# Side-chain swaps in a minibinder for an MPN domain-containing protein

Target, a bacterial MPN domain-containing protein: MKMDAFNYDSQDEVIAAAIRFVEERATYTTETLQSPRASKDILRLRIGDKEREIFCVLYLNNQHQLLKVDELFMGTIDGAAVYPREIAKAALAHNAAAVILGHNHPSGITEPSSADRRITERIVSALGLLDIRVLDHVIVSTNSTFSFAEEGLL

Starting minibinder: SNEALKRMARLVREAVKGMPEERAEELVDIFFDIIEILSKKKFTPEDREELEELLRQFEEIVKENQ

Predicted complex (target, then binder):
């Protein structure tokens, strides 16, 4: 039996470990989630290579430390919608002061669609009623990212 | 903007801190249902009845947390 420097026997295990590492750093320091780089890294690792669209919400406290990540399913054969009031419920349950939105485009093209823009506006409006800020919406693929905030869309 | 709506939102934020998650989710649903009715262009008698019941439920839940 090998020494069991049990690194990572599959690509999925390596990805899961990388996600845990990045999320642990964000939880123990405040520096990462005010940076576009940190949110892009978390989202690319979690959902960047998924074969279906997944919508994520990162819930943050007043110090912008990561409290929770929710992975929601956006596209199914029957179509699933992201509901702004459900995000509001979760944000209040986690005592979040802010959120970062993210989703992937399996196509690899990270430009936002009109639907992406509309759901972003609805979430900003709903959370804004409760004084919860949407800091960014990041679209990811395997090799590319798009940030609404960097492009002046937020 | 609407001062009554701002006061309702503040009450929601404060009340949910001290209540069970299921009750908090109910309060949030009621809050957004109220907003949806108030946003309608056409306000029917049925909408008025629904709004009055939602406001009663809103006040009841908020009062429980005081």
């Amino acid at each position: 039996m090998k020494m069991d420097a049990f690194n990572y026997d599959s690509q999925d295990e390596v990805i899961a470990a990388a996600i845990r590492f990045v999320e642990e750093r964000a939880t123990y320091t405040t520096e990462t989630l005010q940076s576009p780089r940190a949110s892009k890294d978390i989202l690319r690792l979690r959902i960047g290579d998924k074969e279906r669209e997944i919508f994520c919400v990162l819930y943050l406290n007043n110090q912008h430390q990561l409290l929770k990540v929710d992975e929601l399913f956006m596209g199914t054969i029957d179509g699933a919608a992201v509901y702004p009031r459900e995000i509001a419920k979760a944000a209040l349950a986690h005592n979040a002061a802010a959120v970062i939105l993210g989703h992937n485009h399996p196509s690899g093209i990270t430009e936002p669609s009109s639907a992406d823009r509309r759901i972003t506006e609805r979430i900003v409006s709903a959370l804004g009623l409760l004084d919860i800020r949407v800091l960014d919406h990041v679209i990811v693929s395997t090799n590319s990212t798009f940030s609404f905030a960097e492009e002046g869309l937020l | 903007s609407n001062e009554a709506l701002k006061r309702m939102a503040r009450l929601v934020r404060e009340a949910v801190k001290g209540m069970p998650e299921e009750r908090a989710e109910e309060l949030v649903d009621i809050f957004f249902d109220i907003i949806e009715i108030l946003s309608k262009k056409k306000f029917t008698p049925e909408d008025r009845e629904e709004l009055e019941e939602l406001l009663r439920q809103f006040e009841e839940i908020v009062k429980e947390n005081q």

Every binding call here rests on assessing the interface of a predicted structure, so structures and outcomes alike were computed rather than measured.

## The leucine patch and its charged edge

Round 1 paired Arg13Asn with Val16Met, and predicted binding weakened relative to the starting design, the initial parent. On binder helix 1, Arg13 had formed a salt bridge with target Asp131 and a hydrogen bond to the Leu130 backbone, while Val16 lay against target Leu92. The variant had no reliable pose. Asparagine lacks arginine's reach and charge, and methionine is longer than valine, so either swap could have contributed.

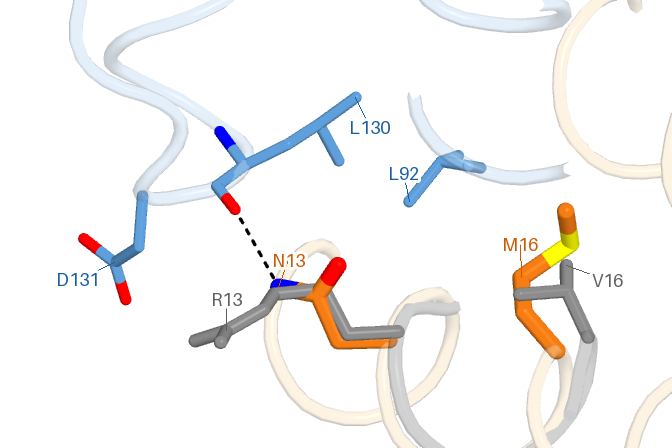
Arg13Asn and Val16Met near target Leu92, Leu130 and Asp131, with old side chains gray, new ones orange and target residues blue. Here and below, any dashes link polar atoms that lie close in one sampled model; some don't hold up in repeat predictions, and the text doesn't count them.

In round 2, Asp29Gln with Phe32Trp seemed to hurt predicted binding badly. On binder helix 2, Asp29 had bridged to target Arg85 and Lys89, and Phe32 had nestled among Arg85, Ala88, Ala126 and Leu130. The variant could not be placed with confidence, perhaps because of the lost charge, the larger ring or both.

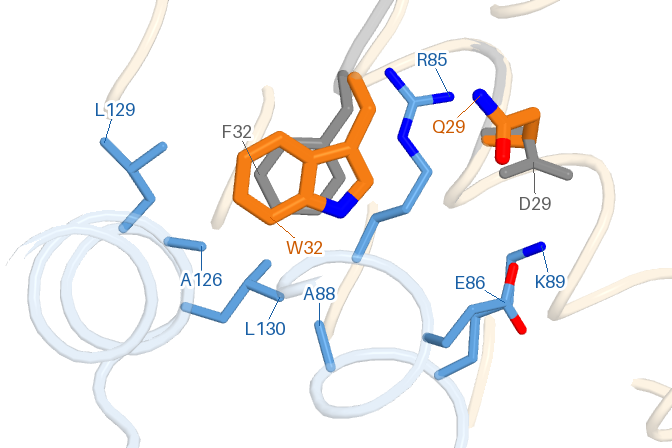
Phe32Trp and Asp29Gln laid onto the parent's pose, near target Arg85, Ala88, Lys89 and Leu130.

Round 3 combined Val16Ala and Phe31Leu, which made for a worse predicted binder. Both shrank nonpolar side chains that had rested on target leucines, Val16 on Leu92 and Phe31 on Leu129. Thinner hydrophobic contact was a plausible cause, but the pose was too uncertain to show it.

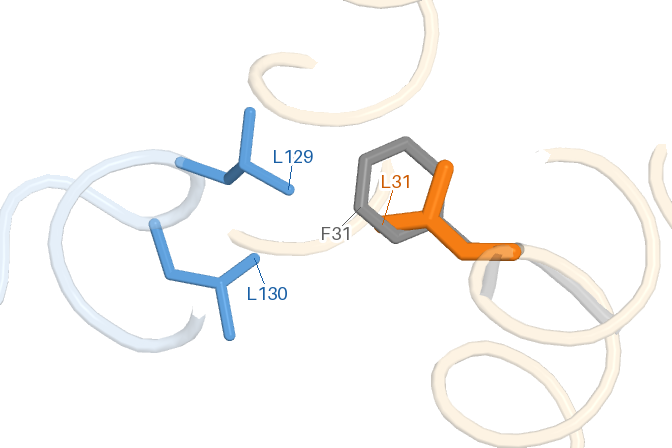
Phe31Leu beside target Leu129 and Leu130.

## Around target Lys89 and Ala126

The Glu25Asn variant of round 4 was predicted to bind much more strongly than the parent, and replaced it. Both the old and new side chains, on binder helix 2, lay against target Lys89, and the glutamate had made no salt bridge there. The contacts did not explain the gain, though a short, neutral amide apparently suited the spot.

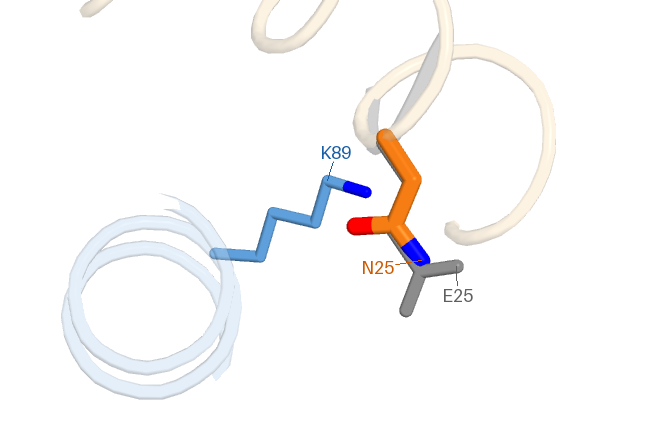
Glu25Asn beside target Lys89.

With Phe31Leu and Phe32Tyr in round 5, predicted binding fell sharply. Leu31 only grazed target Leu129 and Leu130, which Phe31 had covered. Tyr32 gained a hydrogen bond to the target Ala126 backbone but lost contact with Leu130, and binder Ala9 settled against Leu129. The new bond apparently did not compensate for poorer nonpolar packing.

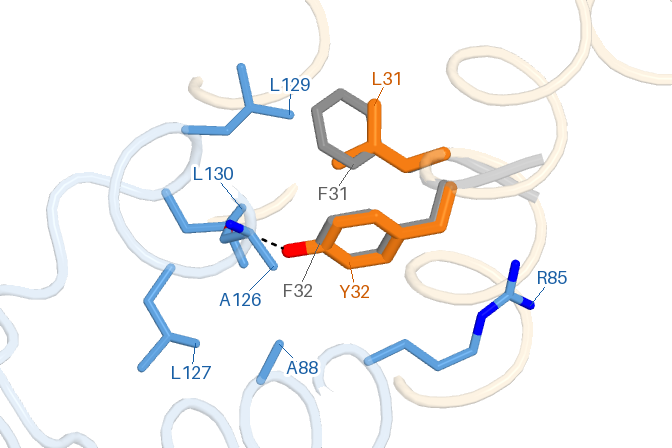
Phe32Tyr and Phe31Leu near target Arg85, Ala88, Ala126, Leu129 and Leu130.

## The start of helix 1 and the charged face of helix 2

Lys6Arg, in round 6, seemed to hurt modelled binding. The swap kept a positive charge on binder helix 1, and neither side chain touched the target steadily, so the contacts offered no explanation.

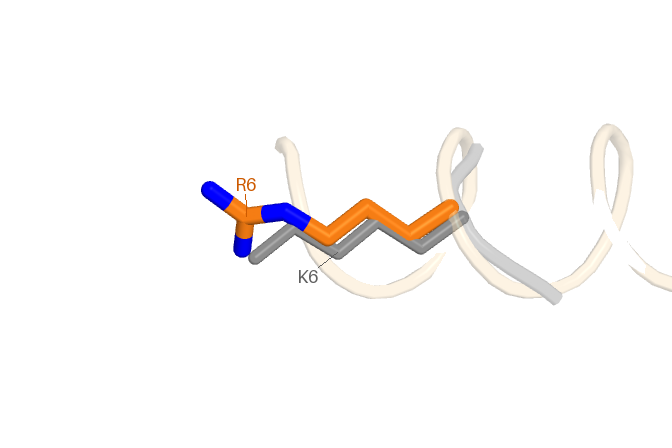
Lys6Arg, with no target residue close enough to draw.

In round 7, Asn25Asp with Asp29Glu made for a far worse predicted binder. Asp25 still lay against target Lys89. Glu29 kept the salt bridges to Arg85 and Lys89, added packing against Lys89 and remained near the like-charged Glu86. With no contact lost, the cause was unclear. Restoring negative charge at position 25 may have undone the gain from round 4, or the longer acid at 29 may have fitted poorly.

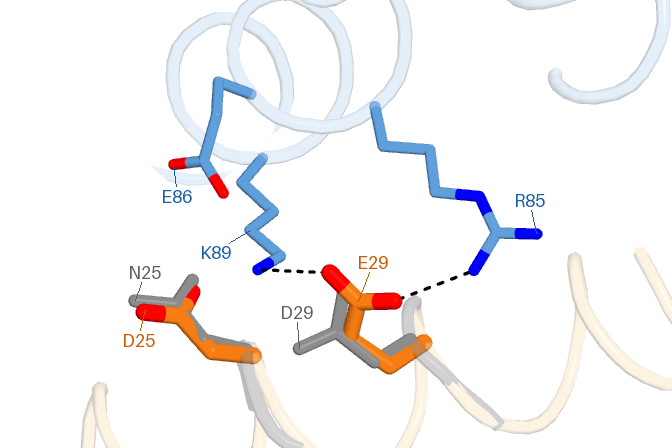
Asp29Glu and Asn25Asp near target Arg85, Glu86 and Lys89.

## The site around binder Phe32

Round 8's variant, carrying Lys17Ala and Phe32His, was predicted to bind far less strongly than the parent. Its placement on the target was uncertain. Binder Lys17 had only brushed target Asn95, which made the smaller, more polar ring at 32 the likelier cause, though the swaps were not separated.

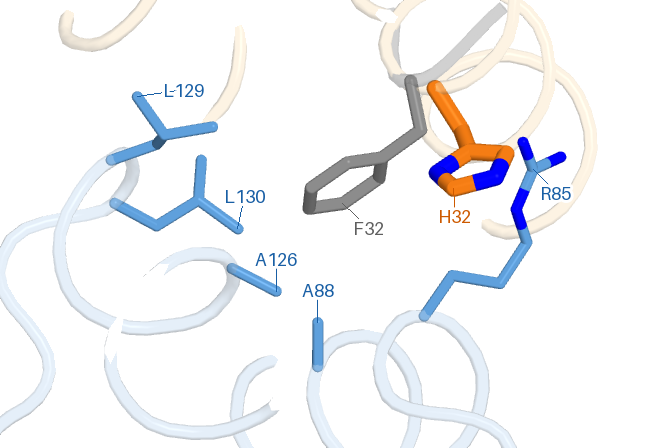
Phe32His laid onto the parent's pose, near target Arg85, Ala88, Ala126 and Leu130.

For Arg13Lys with Phe32Leu in round 9, the prediction was greatly weakened binding. No dependable pose emerged, although the swaps preserved charge and hydrophobicity. Lysine lacks the broad guanidinium group with which arginine can engage target Asp131, and leucine lacks the flat ring that had lain between target Arg85 and Leu130. Shape may have mattered at either position.

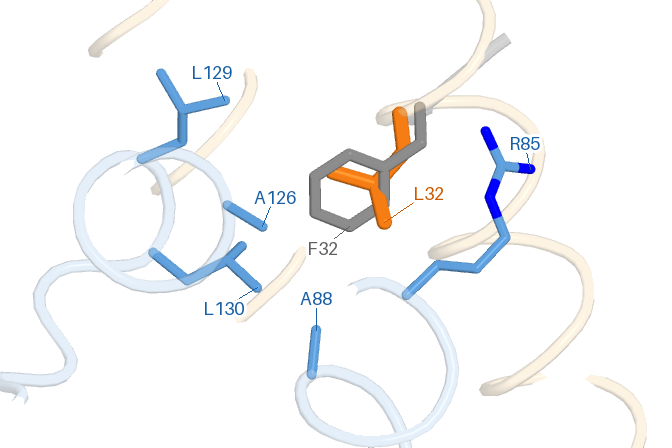
Phe32Leu near target Arg85, Ala88, Ala126 and Leu130.

## The rim and the flanking charges

Round 10 brought Glu21Gln and Lys42His, which seemed to help predicted binding, and this variant became the parent. On binder helix 2, Glu21 had skimmed target Ala93, and Gln21 lightly touched both Ala93 and Lys89. Position 42, in a binder loop, had no steady contact either way. Removing an acid near Lys89 echoed round 4, but such faint contacts could not credit either swap.

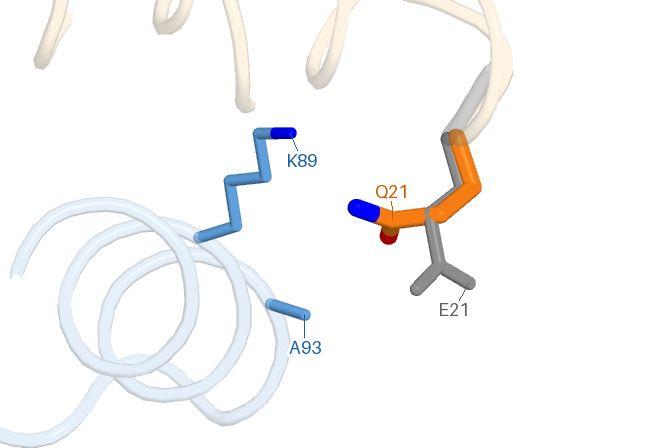
Glu21Gln near target Lys89 and Ala93.

Arg13Phe and Asp29Ser, in round 11, made for a much poorer predicted binder. Neither replacement could form the parent's salt bridges, from Arg13 to target Asp131 and from Asp29 to target Arg85 and Lys89. Losing charge pairs on both helices may explain why no convincing pose was found.

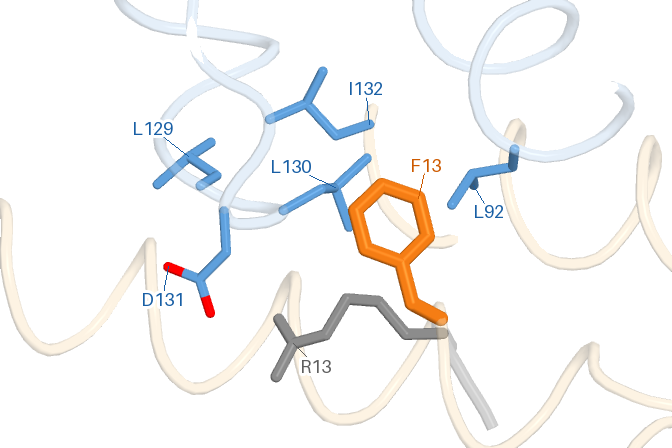
Arg13Phe laid onto the parent's pose, near target Leu92, Leu130 and Asp131.

## Helix 1 and target Leu129

Round 12 repeated Lys6Arg on the newer parent, and the variant was expected to bind about as strongly as that parent, which was kept. Again, neither side chain made steady target contact. The penalty seen in round 6 therefore did not appear to be general.

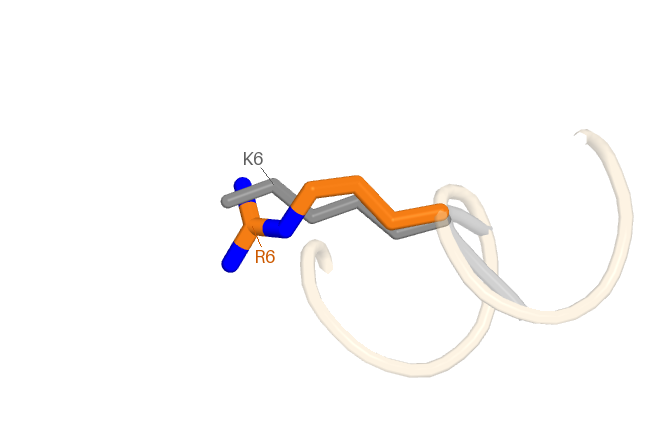
Lys6Arg, with no target residue near enough to be shown.

Phe31Leu came alone in round 13, leaving predicted binding about unchanged and the parent in place. Leu31 lost contact with target Leu129 and only just reached Leu130. Binder Phe32 also lost its Leu130 contact, while binder Ala9 picked up Leu129, perhaps compensating. This tolerance pointed to Val16Ala and Phe32Tyr as the likelier causes in rounds 3 and 5, although those had different parents.

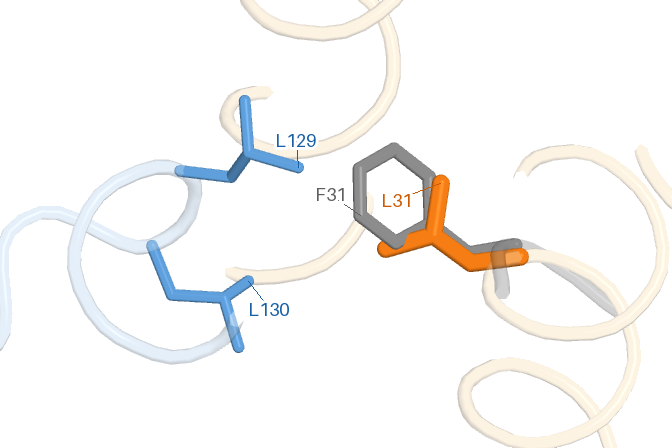
Phe31Leu next to target Leu129 and Leu130.

In round 14, Glu3Ala with Ala9Gly seemed to help modelled binding, and both swaps were carried forward. On binder helix 1, position 3 had no steady target contact before or after, and Gly9 grazed target Leu129 and Leu130 as Ala9 had. Binder Phe32 lost its contact with Leu130. Dropping a methyl group might have let the helix sit differently, but the contacts did not account for the gain.

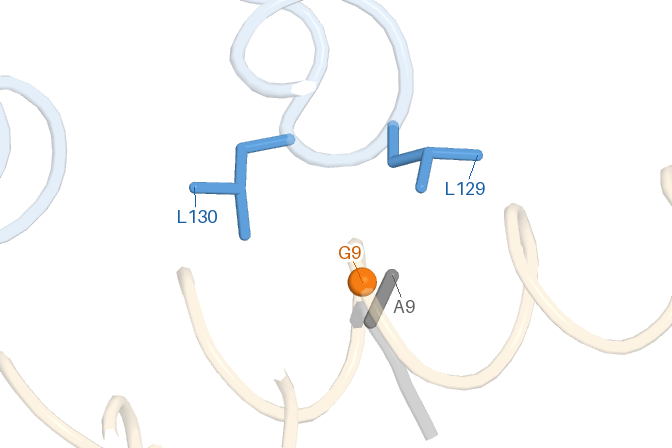
Ala9Gly near target Leu129 and Leu130.

## Around target Arg85

Phe32Asp, in round 15, made for a far worse predicted binder. Asp32 formed a salt bridge with target Arg85 but gave up the ring's contacts with Ala88 and Ala126. This lone swap gave the clearest evidence that the site favored a sizeable nonpolar group over another charge pair, probably because a carboxylate is costly to shield from water and fills little space.

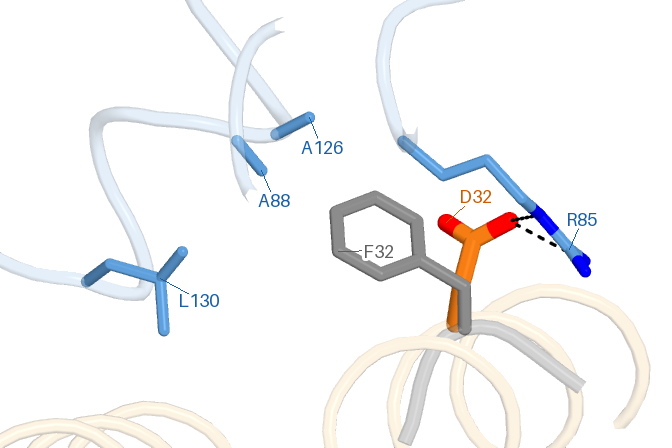
Phe32Asp near target Arg85, Ala88, Ala126 and Leu130.

Round 16's variant, Arg10His with Asp29Trp, was predicted to bind much less strongly than the parent. Binder position 10 stayed in faint contact with target Leu129 and Asp131. Trp29 leaned on target Arg85 but lost both salt bridges, and binder Phe32 gained contact with target Pro84. The lost bridges were the likelier cause, although round 7 had shown that keeping them was no guarantee.

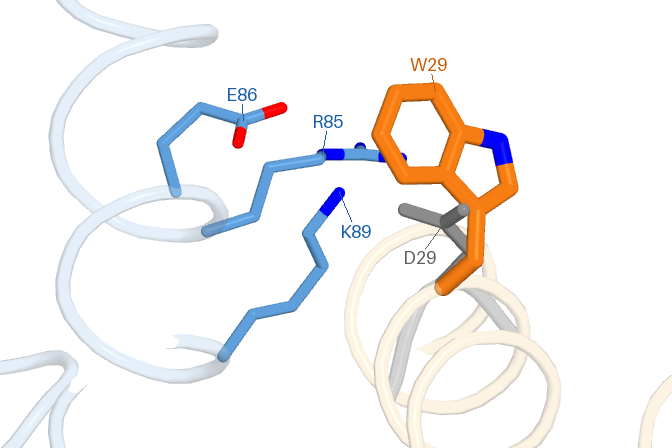
Asp29Trp near target Arg85, Glu86 and Lys89.

## What this target wants

The best design came from round 14 and carried Glu3Ala, Ala9Gly, Glu21Gln, Glu25Asn and Lys42His. It had a confidently modelled interface and was predicted to bind far better than the start.

Final minibinder: SNAALKRMGRLVREAVKGMPQERANELVDIFFDIIEILSKKHFTPEDREELEELLRQFEEIVKENQ

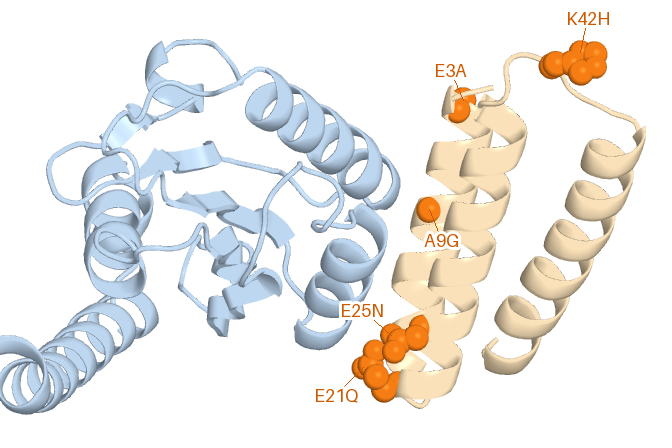
The final complex, with the target pale blue, the binder pale orange and side chains that differ from the start as orange spheres.

The predictions favored a nonpolar center. Binder Phe32 lay against target Arg85, Ala88 and Ala126, and every variant replacing it fared far worse, though only aspartate was tried alone. Around it, binder Val12, Val16, Phe31 and Ile35 covered target Leu92, Leu129 and Leu130. Leucine was tolerated at 31, whereas both variants altering Val16 fared worse.

At the edges, the predictions favored keeping binder Asp29, which paired with target Arg85 and Lys89, while the untested Asp33 and Glu36 also bridged to Arg85. They favored Arg13 too, which in the final model lay against target Leu92 and hydrogen-bonded to the backbones of Leu130 and Asp131. Positions 13 and 29 were only changed alongside others, so these preferences remained inferences.

Beside target Lys89, which binder Val28 also touched, the predictions favored neutral asparagine at 25, the only lone swap that helped. They argued against an acid at that position, against even conservative replacements of Phe32, and against giving up nonpolar contact there for a new hydrogen bond or salt bridge.